Side-chain swaps in a minibinder against an actinomycete SCP orthologue domain protein

The target was a bacterial SCP orthologue domain-containing protein from Actinomycetes.

Target sequence: MARPRIDDAEGRAAVRAVTEASSPAAGGDTDAPPPRETLALAVRYTLQLLAETAPGRSVEVRVPPFGAVQLVEGVRHTRGTPPNVVELDAQTFLDIATGGLSWSQASQAGRVRASGSRSDLSALFPLELP

Starting binder sequence: DKMRLNLDPGIPVIVEADEPDSEDRVIMFFTLDGLAMFAIIDEYGNAKWWADGGKTAKDFTKRELKTIKKAIKVGHEVLVRDFLQ

Predicted structure:
């Protein structure tokens, strides 16, 4: 059963809710995690937007346990371990996507697991939420 | 809509979404007794899966691992059905 496209207004609201909950300046409690459903929606919406921005099948981005997408034009993999993989946790992914953390900063901090010659996705970020 | 699978009476599995990621893969989102999971399943039924909290195979009982395998088989059937059409 295929999941419908996440509505832009719902997706933006979820992303905002997660990023504001983790911000001390916004009065958020950094020890209180966002609701898991809100986090999942934020991640899945952001993955959807990323894949729409850079469609293709040459790089796989994984954000466990919430989802994964393939993106970027080029030679696609058809089975087995993909040649270009990026894996990162949900908060790191959302921070990079919204501009709160640069790709370079996250990579230097060991918060992005990237392999393959085409796994540097810095040029795609931050995303512009519609 | 969510769909409950009857794979093990003591371990509820709810499929929250299963979608073709490509002609040769499906991505399935499910819960194993409430624990959020997802799997990427190829056309041969081989899968890589992840669990919330960073849990890996060593964190599950043999019964739970068998239930995960059954859930993956259901997800694989989505891909095979499209292939046979």
């Amino acid at each position: 059963m295929a999941r419908p496209r996440i509505d832009d207004a719902e997706g933006r609201a979820a992303v905002r809710a997660v990023t504001e909950a983790s911000s001390p300046a916004a009065g958020g409690d950094t020890d209180a995690p966002p609701p898991r459903e809100t986090l999942a929606l934020a991640v899945r919406y952001t993955l959807q937007l990323l894949a729409e921005t850079a469609p293709g099948r040459s790089v796989e981005v994984r954000v466990p346990p919430f989802g994964a997408v393939q993106l970027v034009e080029g030679v696609r993999h058809t089975r087995g371990t993909p040649p270009n993989v990026v894996e990162l946790d949900a908060q790191t992914f959302l921070d990079i996507a919204t501009g709160g953390l640069s790709w370079s900063q996250a990579s230097q901090a060991g918060r992005v697991r990237a392999s393959g010659s085409r796994s540097d996705l810095s040029a795609l970020f931050p995303l512009e939420l519609p | 809509d969510k769909m409950r699978l009857n794979l093990d009476p003591g371990i509820p599995v709810i499929v929250e979404a299963d979608e073709p990621d490509s002609e040769d893969r499906v991505i399935m989102f499910f819960t194993l007794d409430g624990l959020a999971m997802f799997a990427i399943i190829d056309e041969y039924g081989n899968a890589k899966w992840w669990a919330d909290g960073g849990k890996t195979a060593k964190d599950f009982t043999k019964r739970e691992l068998k239930t995960i395998k059954k859930a993956i088989k259901v997800g694989h059937e989505v891909l095979v059905r499209d292939f046979l059409q």

All structures and outcomes were predicted by computation, and none was measured in the laboratory.

The first candidate changed binder Arg25, which formed a salt bridge from the second strand to target Glu60, to Tyr. It was predicted to bind less tightly than the parent sequence. No reliable complex emerged, but a neutral ring probably could not replace the charge pair.

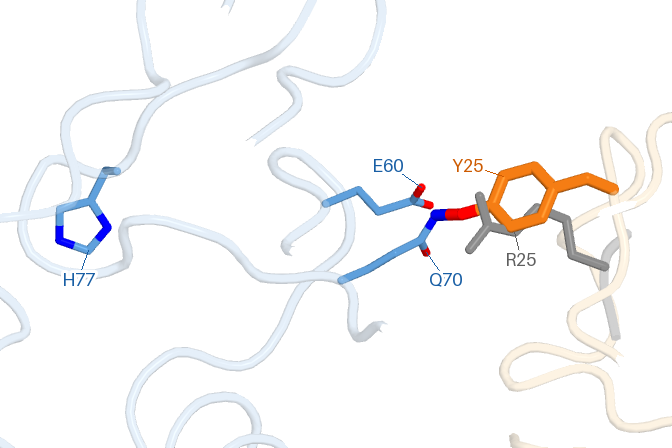
Arg25 to Tyr, with the old side chain in gray, the new one in orange, and target Glu60, Gln70 and His77 in blue. Each close-up shows one of several predicted models, with close polar atoms joined by dashes; the text follows the consensus of the predictions, so the two can differ.

Glu23 to Trp altered a binder loop residue that only grazed target Arg57 and Arg76. The swap was computed to enhance affinity and entered the parent sequence. The indole lay against target Arg57, Glu60, Gln70, His77, Thr78 and Pro82, and the added surface may have outweighed contacts lost with target Met1 and Arg3.

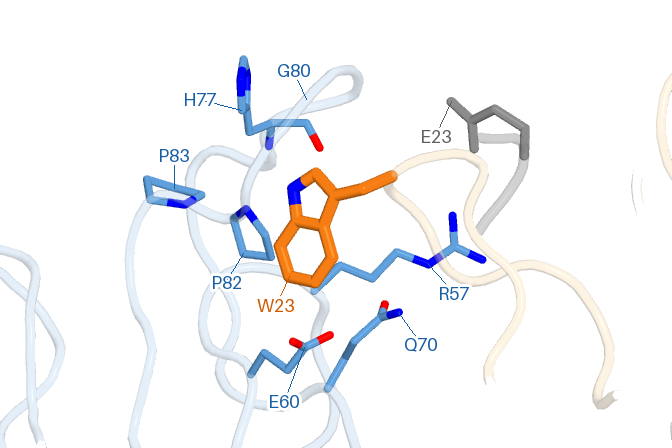
Glu23 to Trp, with the old binder laid onto the new pose, near target Arg57, Glu60, Gln70, His77 and Pro82.

On the binder's third strand, Phe38 rested on target Pro64, Pro65 and Gly67. The model suggested that Phe38 to Trp greatly hindered recognition of the target. The candidate had no dependable bound position, perhaps because the larger ring did not fit against the prolines.

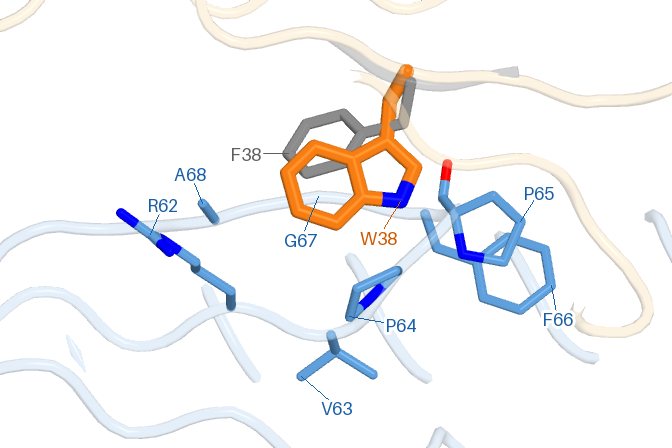
Phe38 to Trp, laid onto the parent's pose, with target Arg62 through Ala68.

Phe38 to Thr put a small polar residue in place of the same ring, and in the model it appeared to impair binding severely. No convincing complex formed. A short, branched side chain probably could not cover the target's prolines.

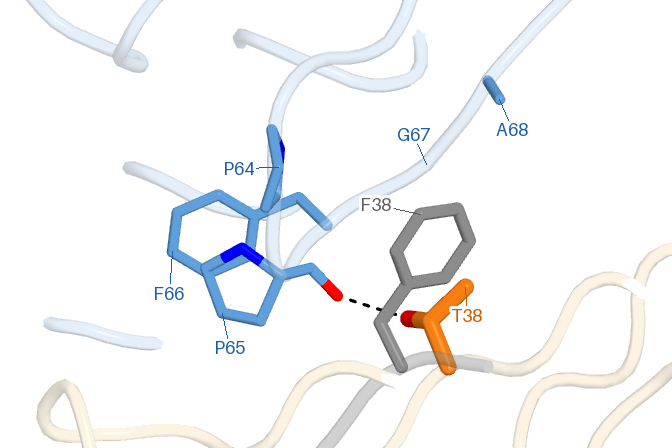
Phe38 to Thr, with target Pro64 through Ala68.

Glu16, on the binder's first strand, made a salt bridge with target Arg3. The binder with Glu16 to Ile was expected to bind less avidly than the parent sequence. Its placement was uncertain, so loss of the charge pair was only a plausible cause.

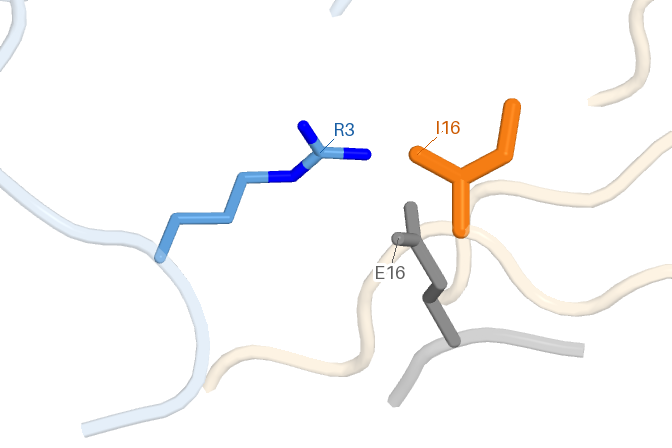
Glu16 to Ile, laid onto the parent's pose, with target Arg3.

Binder Asp21, on the same strand, hydrogen-bonded to target Gln70 and lay near target Glu60. The Asp21 to Leu candidate was predicted to bind far more tightly and became the parent sequence. Leucine settled against target Ala68 and Val69, while binder Arg25 gained a hydrogen bond to the backbone of target Gly80. The swap likely relieved repulsion between the acids while adding nonpolar contact.

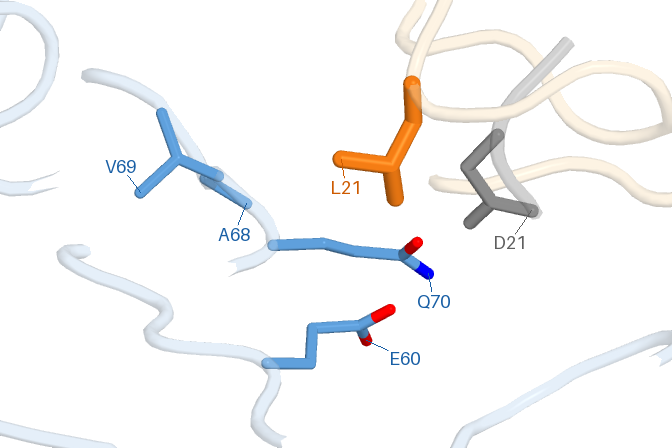
Asp21 to Leu, with target Glu60, Ala68, Val69 and Gln70.

Phe38 to Met returned to the binder position over target Pro64, Pro65 and Gly67. It was computed to be a strongly affinity-enhancing change and was carried forward. Methionine touched the same residues, while binder Ala17 and Glu19 gained contacts near the target's amino terminus. The local contacts did not explain the gain, though a flexible, unbranched chain may have followed the surface better than a rigid ring.

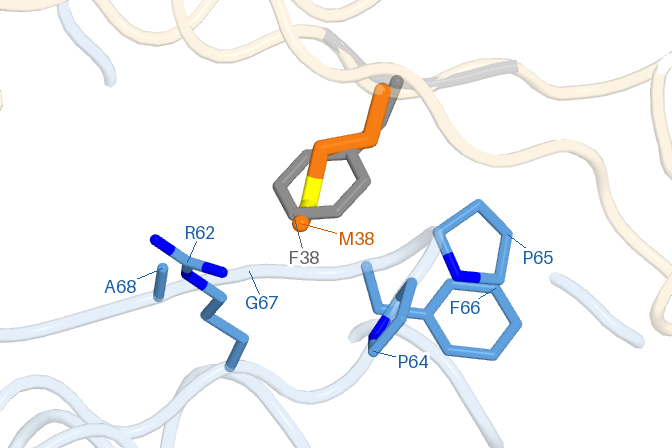
Phe38 to Met, with target Pro64, Pro65, Gly67 and their neighbors.

In this parent sequence, binder Trp23 leaned only on target Arg79. The model suggested that reverting Trp23 to Glu made little difference to recognition, and Trp was retained. Glutamate formed a salt bridge with target Arg57, which apparently matched what the indole now contributed. The value of a swap could thus depend on the surrounding sequence.

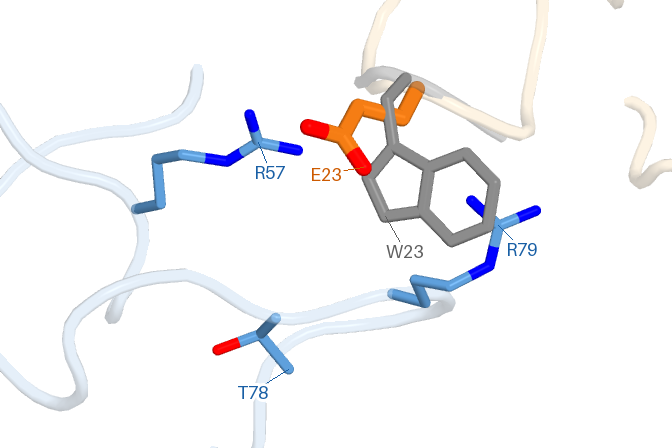
Trp23 to Glu, with target Arg57, Thr78 and Arg79.

Met38 to Ile changed the shape of the binder side chain on target Pro64, Pro65 and Gly67. As modeled, it impaired binding greatly. Isoleucine kept the prolines but lost Gly67, and binder Asp24 lost its hydrogen bond to target Gly80. Branching near the backbone probably limited its reach, suggesting that hydrophobicity alone was insufficient.

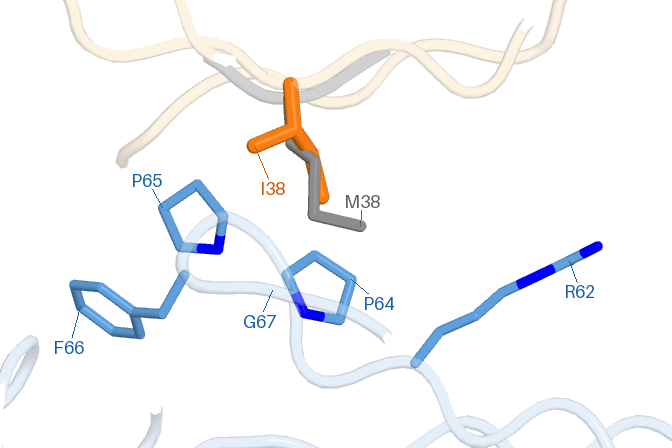
Met38 to Ile, with target Arg62 and Pro64 through Gly67.

Met38 to Trp placed an indole over that same target patch. This binder was expected to bind far less avidly than the parent sequence. It could not be placed reliably, again consistent with too much bulk at this position.

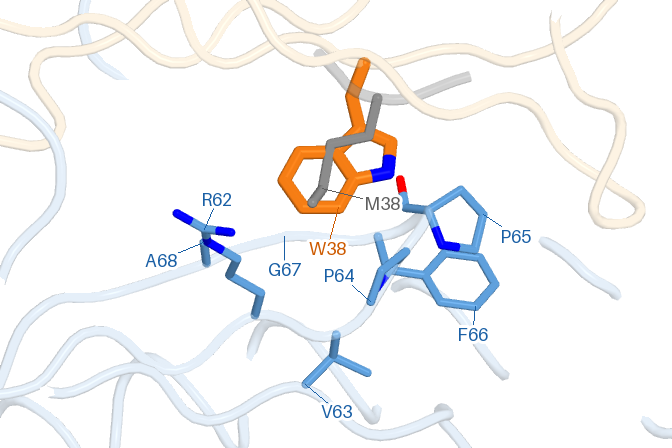
Met38 to Trp, with target Arg62 through Ala68.

Binder Ala17 touched target Arg3. The Ala17 to Gly candidate was predicted to bind about as well as the parent sequence, which was kept. Glycine made no lasting contact, and binder Glu19 lost contacts with target Ala2 and Arg3, while binder Tyr44 gained a hydrogen bond to target Arg79. These changes were presumably minor or offset one another.

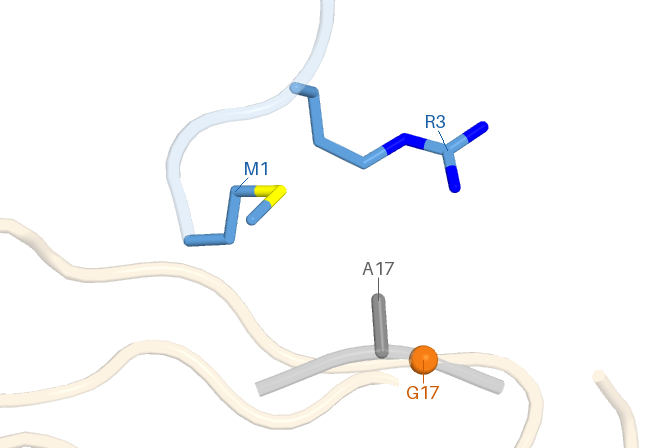
Ala17 to Gly, with target Met1 and Arg3.

Phe29 to Trp enlarged a ring on the binder's second strand that lay against target Arg3, Phe66 and Gly67. The swap was computed to be roughly affinity-neutral and was not adopted. Tryptophan kept those contacts and hydrogen-bonded to the backbone of target Pro65 and Phe66, but binder Ala36 lost touch with Pro65. The site seemed to accommodate either ring.

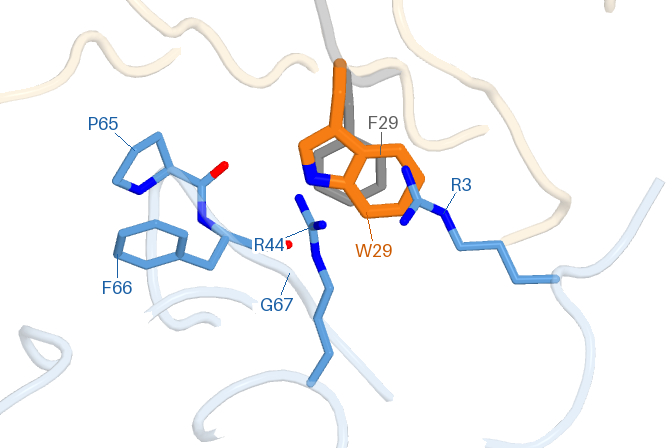
Phe29 to Trp, with target Arg3, Arg44, Pro65, Phe66 and Gly67.

Binder Asp18 hydrogen-bonded to the backbone of target Met1, partly through its own backbone. The model suggested that Asp18 to Tyr scarcely affected recognition, so Asp stayed. The ring rested on Met1, possibly compensating for the lost hydrogen bonds.

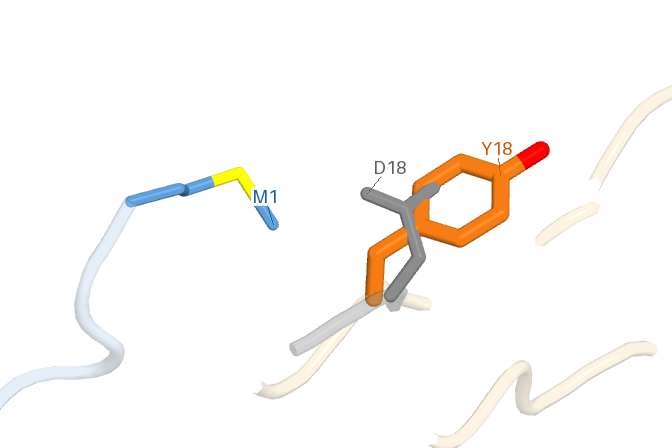
Asp18 to Tyr, with target Met1.

Asp18 to Met replaced the same partner of target Met1 with a flexible nonpolar residue. In the model it appeared to leave binding about unchanged, and the parent sequence stood. The new residue touched Met1 and made main-chain hydrogen bonds with target Met1 and Ala2. Such bonds require no particular side chain, which may explain the tolerance.

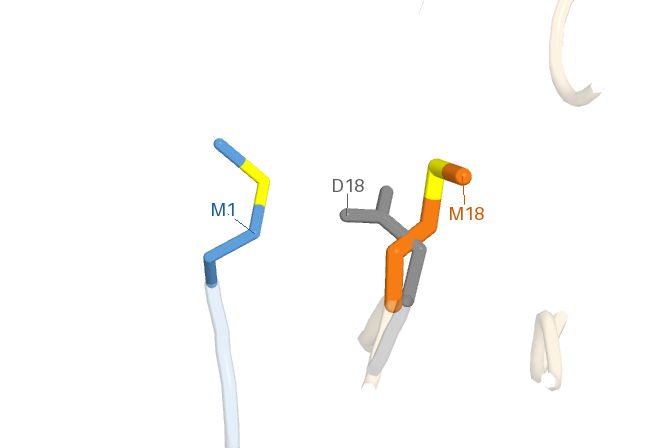
Asp18 to Met, with target Met1.

Trp50, on the binder's fourth strand, contacted target Arg62, Pro64 and Glu87 and hydrogen-bonded to the glutamate. The binder with Trp50 to Tyr was expected to bind about as avidly as the parent sequence and was not taken forward. Tyrosine lay against Pro64 and Glu87 and hydrogen-bonded to Arg62 and Glu87, so one polar aromatic apparently served for the other.

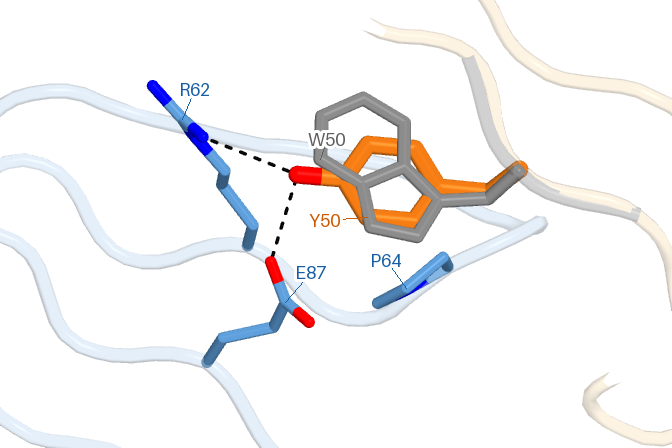
Trp50 to Tyr, with target Arg62, Pro64 and Glu87.

Arg25 to Gly removed a binder side chain that paired with target Glu60, bonded to the backbone of target Gly80 and lay near the like charge of target Arg62. The candidate was predicted to bind far less tightly than the parent sequence. Glycine held no steady contact, and binder Glu19 and Leu21 lost contacts too. Together with the tyrosine result, this implied that arginine's attractions outweighed any repulsion, although glycine may also have loosened the strand.

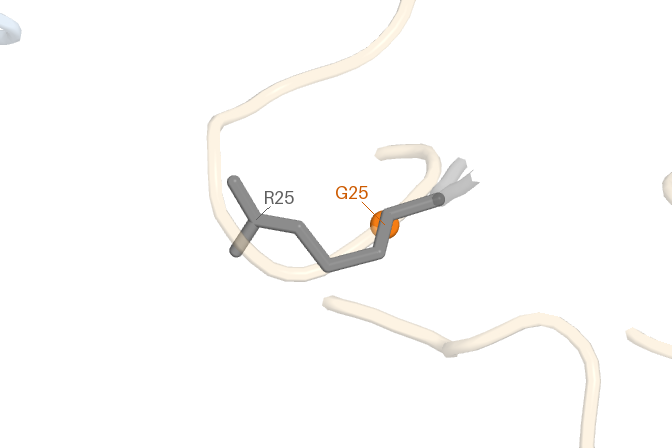
Arg25 to Gly, with the old binder laid onto the new pose and no target residue near enough to draw.

Met38 to Glu put an acid of similar length at the binder position facing target Pro64, Pro65 and Gly67. It was computed to reduce affinity sharply. No trustworthy complex was obtained, but burying a charge against this nonpolar patch was probably costly.

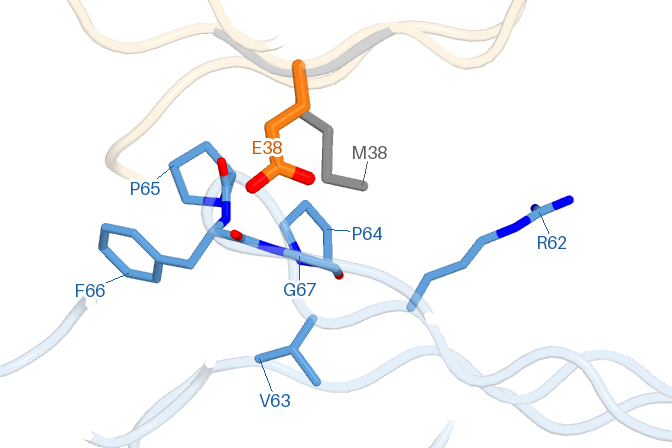
Met38 to Glu, laid onto the parent's pose, with target Arg62 through Gly67.

Asp18 to Ala shortened the binder residue that hydrogen-bonded to target Met1. The model suggested that recognition was essentially unaffected, and the swap was not kept. Alanine touched Met1 without those bonds, so they probably contributed little.

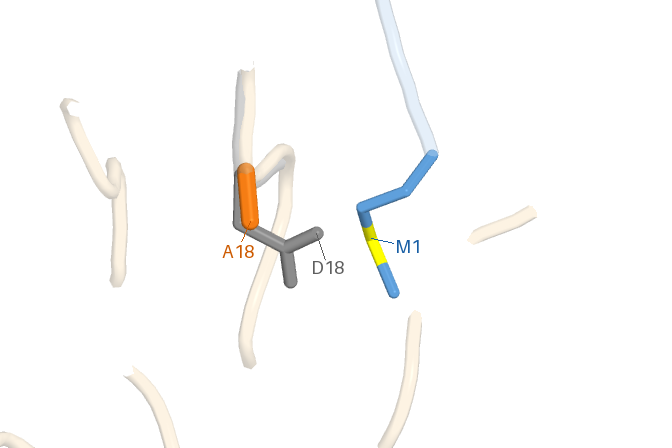
Asp18 to Ala, with target Met1.

The best design carried Asp21 to Leu, Glu23 to Trp and Phe38 to Met. Its interface was modeled with confidence, and it was predicted to bind far better than the starting binder.

Final binder sequence: DKMRLNLDPGIPVIVEADEPLSWDRVIMFFTLDGLAMMAIIDEYGNAKWWADGGKTAKDFTKRELKTIKKAIKVGHEVLVRDFLQ

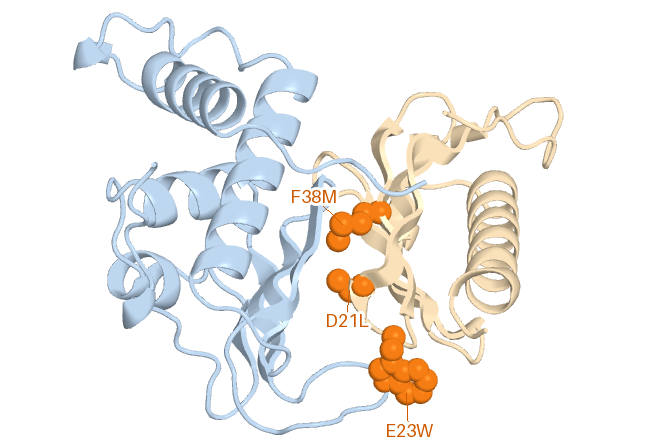
The final complex, with the target in pale blue, the binder in pale orange and the side chains that differ from the start as orange spheres.

Against this target, the predictions favored a flexible, unbranched, nonpolar methionine at binder position 38, over target Pro64, Pro65 and Gly67. Phenylalanine was a distant second, and bulkier, beta-branched or acidic replacements were best avoided. They also favored leucine over an acid at position 21, beside target Ala68 and Val69, and arginine at position 25 to engage target Glu60 and Gly80. Binder Glu16 was preferable to isoleucine when tested, although Glu19 supplied the salt bridge to target Arg3 in the final model. Binder positions 29 and 50 accepted the alternative aromatics tried, positions 17 and 18 were tolerant, and Trp23 had no clear advantage over glutamate once Leu21 and Met38 were in place.